# Fitting a nanobody to a MarR family regulator

A binder at this site faces two kinds of chemistry on a largely helical surface. Acidic side chains need polar partners to replace the water they lose, while nearby nonpolar side chains need a close fit. The target is a MarR family transcriptional regulator from a Caulobacteraceae bacterium, and the binder is a nanobody. All structures and changes in binding described here come from computation, not experiment.

Target sequence: MERGNKEREDIMTKQKAIALSILETLTESKTGGMPAGHMFAALMSFCGHMEFNSILSALERGGLVQVSNHYVTPTDKARALFVKEAAQ

Starting nanobody: EVQLVESGGGQVETGGSLRLSCQASGSNFRRYTIAWFRQRPGKEREFVATITGRLGITTYGSSVKGRFTISRDNAKSTVYLQMNSLKPEDTAVYYCYAFYAASHSWGQGTQVTVSS

Residues are numbered sequentially along each chain, not by an antibody convention. At the start, the binder's CDR2 loop gathers around target Glu24, while CDR3 and adjoining framework residues cover the target from His38 to Phe46. Each design is compared with the working design, the best one so far.

## The CDR2 and CDR3 contacts

The design R30S + G53D + R54W + Y97D ranks worse than the starting nanobody and has no reliable bound pose. Binder Arg54 originally forms a salt bridge with target Glu28 and hydrogen bonds to Thr27 and the Phe82 backbone, a network tryptophan is unlikely to reproduce. The aspartates put negative charge near target Glu24 and, in place of binder Tyr97, against Phe46. Any of these could be responsible, whereas binder Arg30 has little contact to lose.

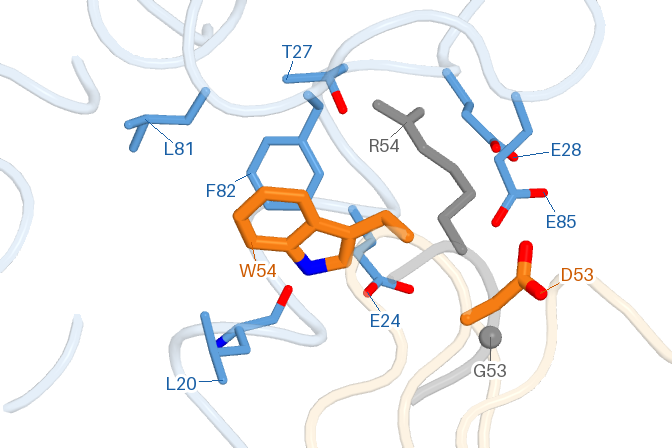
R54W and G53D, overlaid on the earlier pose near target Glu24, Thr27, Glu28 and Phe82, with old side chains gray, new ones orange and target residues blue. Dashes in these pictures mark polar contacts in a single prediction; only those that persist from model to model count as bonds in the text.

A101G leaves predicted affinity about the same. In CDR3, alanine and glycine both only graze target Thr25, Met34, His38 and Ala42, so the methyl group seems dispensable. Binder His104 gains a hydrogen bond to the target's Ala41 backbone, but the edit is not kept.

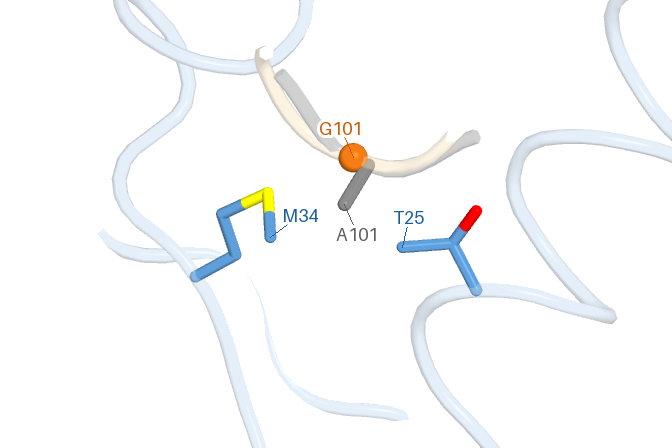
A101G beside target Thr25 and Met34.

With T33S + A102S, the ranking again hardly moves, and the working design stands. Serine at CDR1 position 33 loses threonine's hydrogen bond to target Ser21, while serine at CDR3 position 102 rests on target His38 as alanine does. That hydrogen bond appears not to be essential.

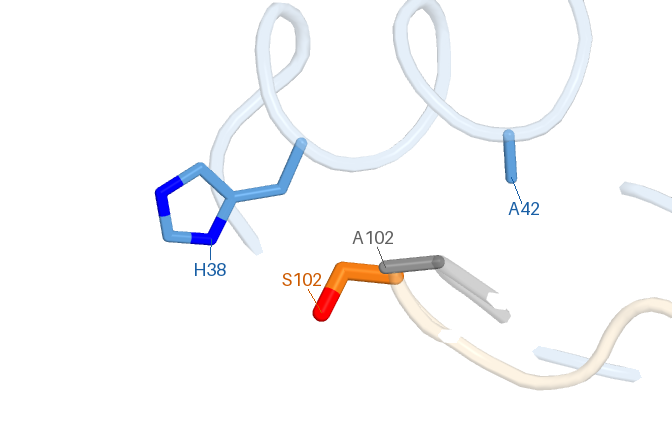
A102S with target His38 and Ala42.

F99I + Y100L is less likely to bind, by the model, which cannot place it with confidence. In the working design, binder Phe99 lies against target Ser21, Leu43 and Phe46, whereas Tyr100 only brushes Thr25 and Glu28. The loss of Phe99 is therefore the likelier cause, although the pair cannot establish this.

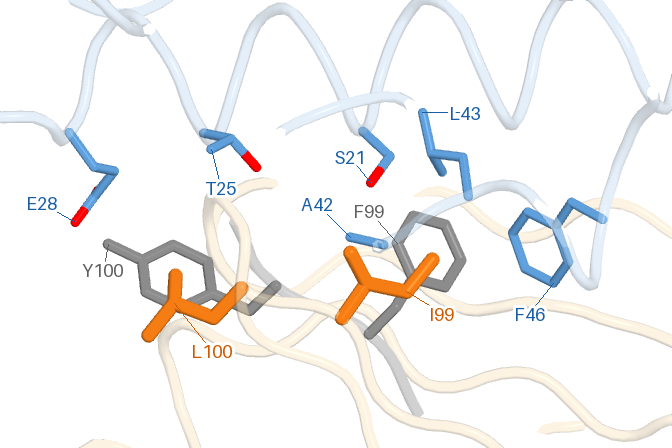
F99I and Y100L among target Ser21, Thr25, Glu28, Leu43 and Phe46.

F99L alone is also predicted to bind more weakly, again without a dependable pose. Leucine is hydrophobic, but like isoleucine it is smaller than phenylalanine and has no flat ring. The patch formed by target Leu43 and Phe46 probably requires that size or shape.

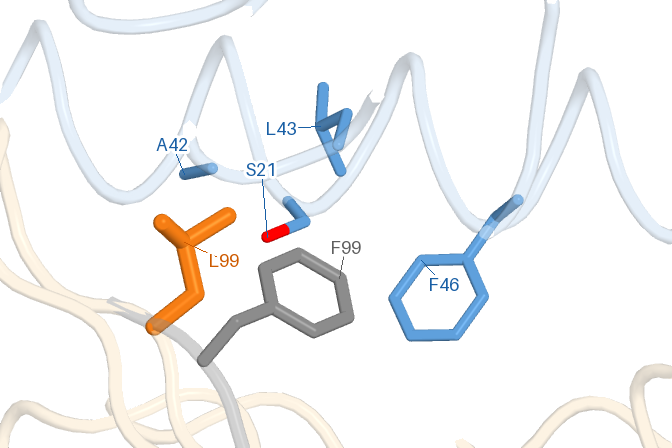
F99L facing target Ser21, Ala42, Leu43 and Phe46.

## Around the Glu24 helix

T33S + T52R + G53Y + A102L is inferior by the score, and its placement is uncertain. In the working design, binder Thr52 and the Gly53 backbone hydrogen bond to target Glu24, and Ala102 sits against target His38. All three small residues become bulky, so crowding is a plausible cause. T33S, tolerated earlier, is less suspect.

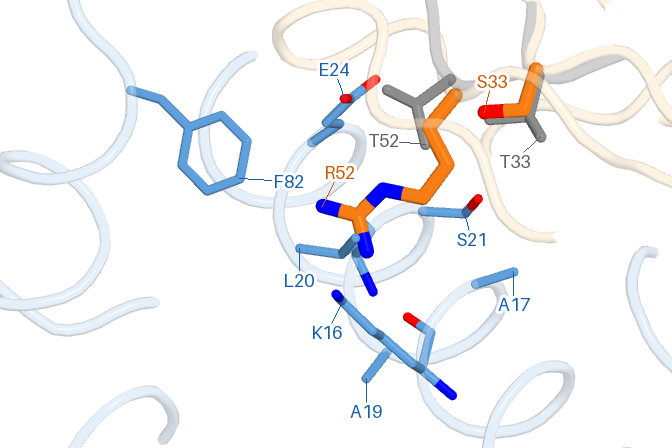
T52R and T33S, overlaid on the earlier pose near target Ala17, Leu20, Ser21 and Glu24.

For T59N, predicted affinity is essentially unchanged. Threonine at this CDR2 position packs against target Thr13 and Ala17, while asparagine makes only light contact there. New contacts elsewhere, binder Leu55 with target Glu85 and binder His104 with the Ala41 backbone, may compensate. The working design retains threonine.

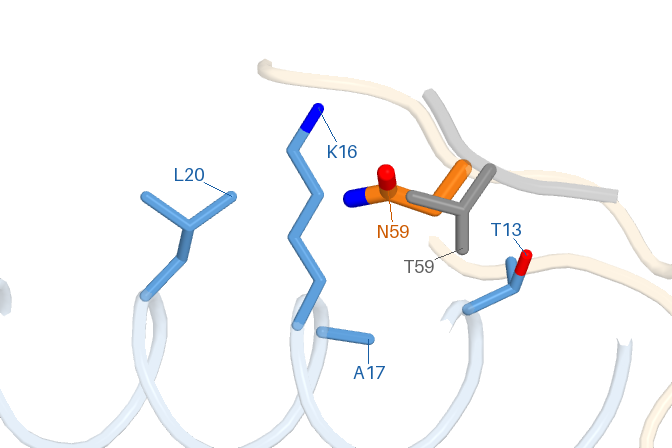
T59N alongside target Thr13, Lys16, Ala17 and Leu20.

The combination R54G + L55I + S103G + H104R ranks worse and yields no convincing complex. Glycine removes the Arg54 side chain that reaches target Thr27, Glu28 and Phe82, and isoleucine reshapes the neighboring contact with Phe82. In CDR3, arginine puts a charge where histidine meets target Ala42, and the added glycine may loosen the loop. These effects cannot be separated.

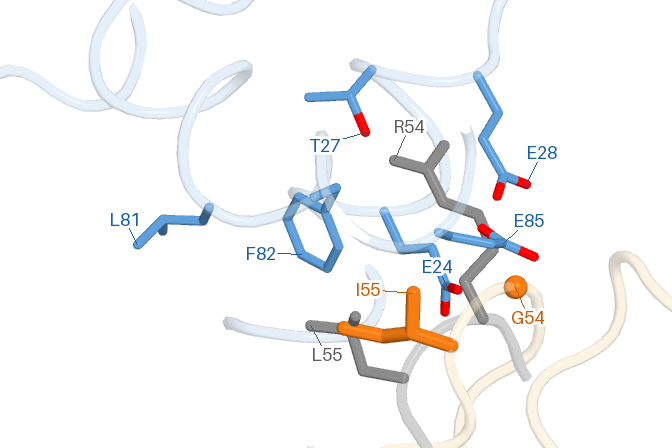
R54G and L55I near target Glu24, Thr27, Glu28 and Phe82.

R31V + L55M ranks level with the working design and is not adopted. Valine in CDR1 still touches target Glu28 but gives up arginine's salt bridge, which suggests that this bridge is expendable. Methionine keeps leucine's backbone hydrogen bond to target Glu24 and its contact with Phe82, and also reaches Glu85. Binder Ala101 moves into contact with target Met34.

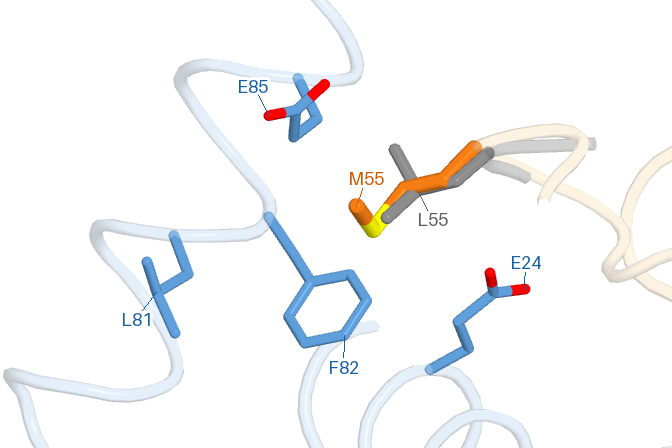
L55M with target Glu24, Leu81, Phe82 and Glu85.

Predicted affinity is higher for G53A + I57Y + Y100R + A101G, which becomes the working design. Binder Ala53 preserves the backbone hydrogen bond to target Glu24. Tyr57 spreads over target Lys16, Ala17 and Leu20, where isoleucine packed only against Leu20. Arg100 replaces a glancing tyrosine contact with a salt bridge to target Glu28, as binder Arg31 and Arg54 stop packing there, and the Gly101 backbone hydrogen bonds to target Thr25. Broader packing and charge pairing are both plausible benefits, but neither is isolated, and A101G alone was neutral.

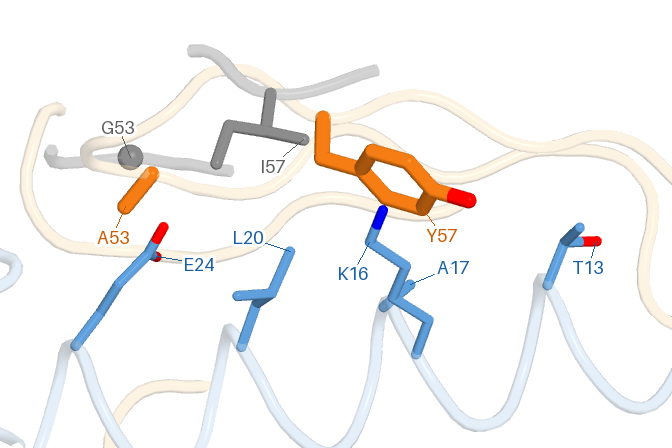
I57Y and G53A along target Lys16, Ala17, Leu20 and Glu24.

L55W, made on this new background, ranks far worse, with no trustworthy pose. Binder Leu55 fits against target Leu20 and Phe82 while its backbone bonds to Glu24. Since flexible methionine was tolerated earlier, the large, rigid indole probably overfills this space.

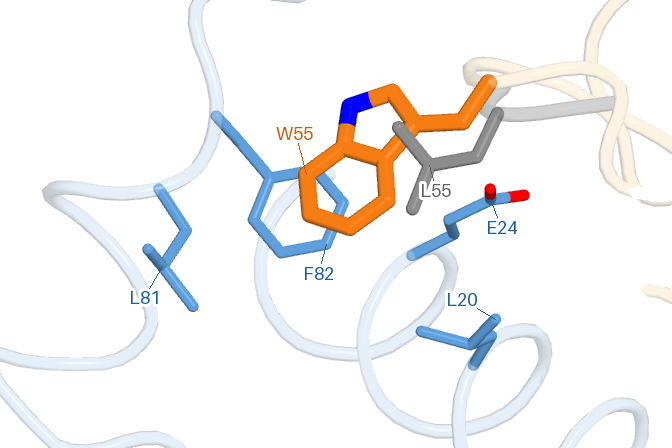
L55W near target Leu20, Glu24, Leu81 and Phe82.

## The Ala42 surface and the acidic edge

The design T33S + H104F is predicted to bind far more tightly and replaces the working design. In CDR3, histidine packs against target Ala42 alone, whereas phenylalanine covers both Ala41 and Ala42. A nonpolar ring suits these methyl groups and costs less to remove from water. Ser33 again gives up the hydrogen bond to target Ser21. Its presence in an earlier neutral pair points toward Phe104 as the source of the gain, though neither edit is tested alone.

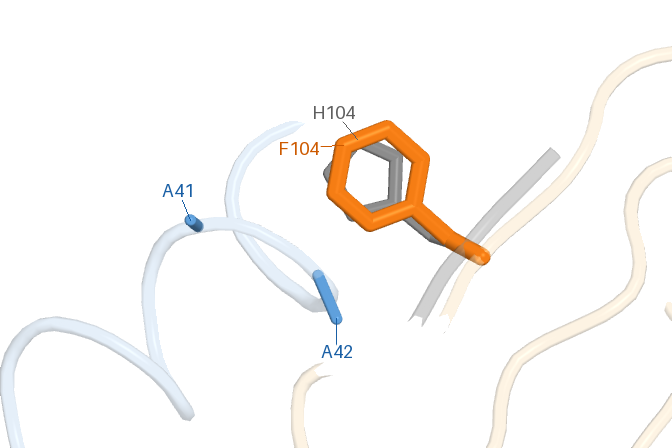
H104F against target Ala41 and Ala42.

R30L + R31S + R54K + S103A is far inferior by the score. Lys54 keeps the positive charge and the backbone bond to target Glu24, and it touches Glu28 and Glu85. However, it loses arginine's hydrogen bond to Thr27 and both the packing and the backbone bond at Phe82. Binder Ser31 gains a hydrogen bond to target Glu28, while positions 30 and 103 remain marginal. The likeliest reading is that charge alone cannot replace arginine's flat, multiply donating guanidinium group, although removing two CDR1 arginines may also matter.

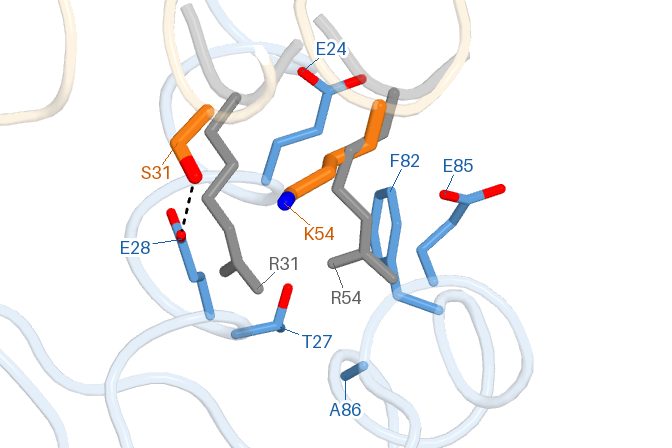
R54K and R31S near target Glu24, Thr27, Glu28, Phe82 and Glu85.

By the model, T52H + A102Q is much less likely to bind, and no clear pose emerges. Binder Thr52 packs against target Ala17 while bonding to Glu24, and Ala102 lies against target His38. Both replacements are larger, as in the earlier design that changed these positions, so space may be limited at one or both.

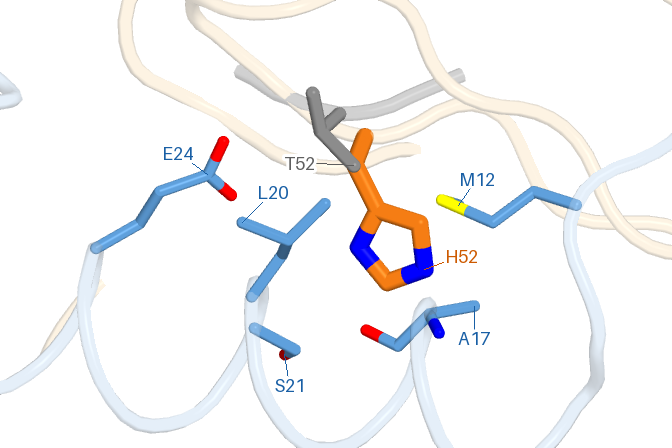
T52H among target Ala17, Leu20, Ser21 and Glu24.

G56R ranks better and is carried into the working design. Glycine at this CDR2 position has no consistent contact, and arginine only skims target Glu24, so the contacts do not explain the gain. Longer-range attraction to the acidic surface is one possibility.

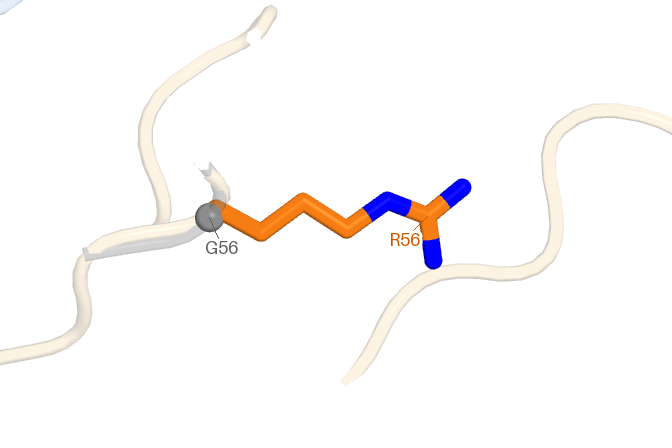
G56R, with no target residue close enough to be drawn.

Predicted affinity is much lower for R31Y + S33Y + R54F + Y57F, whose bound position is unresolved. Phenylalanine cannot supply the side-chain hydrogen bonds of binder Arg54 around target Thr27, and Tyr33 may crowd target Ser21 and Glu24. Y57F removes only a hydroxyl from the ring lying along target Thr13 to Leu20, and R31Y alters a faint contact with Glu28. No single edit can be blamed.

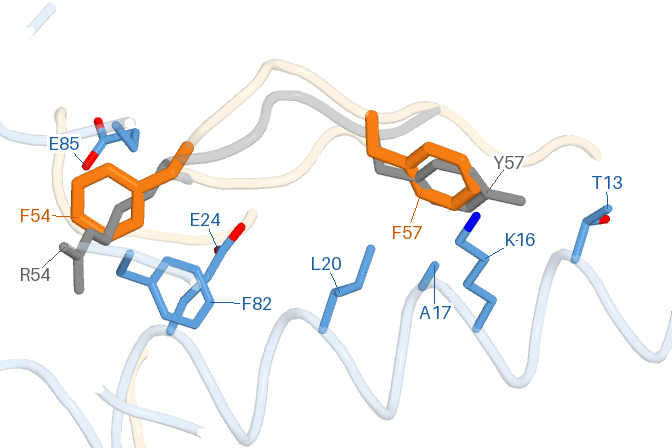
R54F and Y57F, overlaid on the earlier pose near target Lys16, Leu20, Glu24 and Phe82.

## What the target asks of a binder

The best design carries T33S + G53A + G56R + I57Y + Y100R + A101G + H104F. It ranks far better than the start, and its interface is predicted with confidence.

Final nanobody: EVQLVESGGGQVETGGSLRLSCQASGSNFRRYSIAWFRQRPGKEREFVATITARLRYTTYGSSVKGRFTISRDNAKSTVYLQMNSLKPEDTAVYYCYAFRGASFSWGQGTQVTVSS

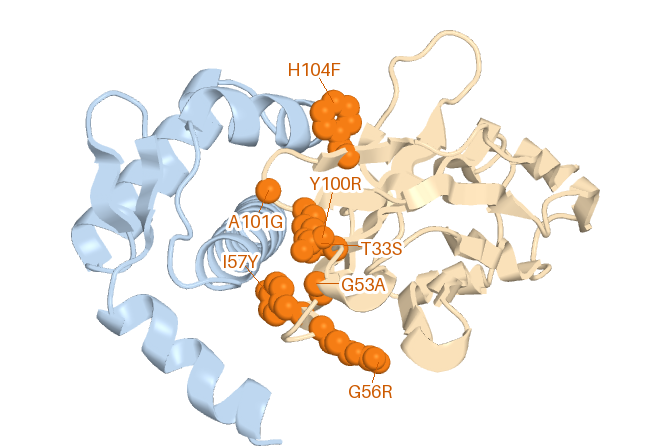
The final complex, with the target pale blue, the binder pale orange and side chains that differ from the start as orange spheres.

The predictions favor aromatic cover for the target's nonpolar surfaces. Binder Phe99 meets Leu43 and Phe46, Phe104 covers Ala41 and Ala42, and Tyr57 lies along Thr13 to Leu20. Binder Tyr97 and framework Phe37 and Phe47 complete the enclosure of Phe46.

At the acidic edge, they favor a CDR2 that hydrogen bonds to target Glu24 through Thr52 and the backbone of positions 53 to 55. Arginine is preferred at binder position 54, reaching target Thr27 and Phe82, at 100, pairing with Glu28, and at 56, for less clear reasons. Position 55 suits a moderate hydrophobic side chain such as leucine or methionine.

The clearest things to avoid, each predicted from a single edit, are leucine at binder position 99 and tryptophan at 55. Combined edits also argue, less directly, against replacing Arg54, adding acidic residues at 53 or 97, or placing bulky side chains at 33, 52, 53 and 102.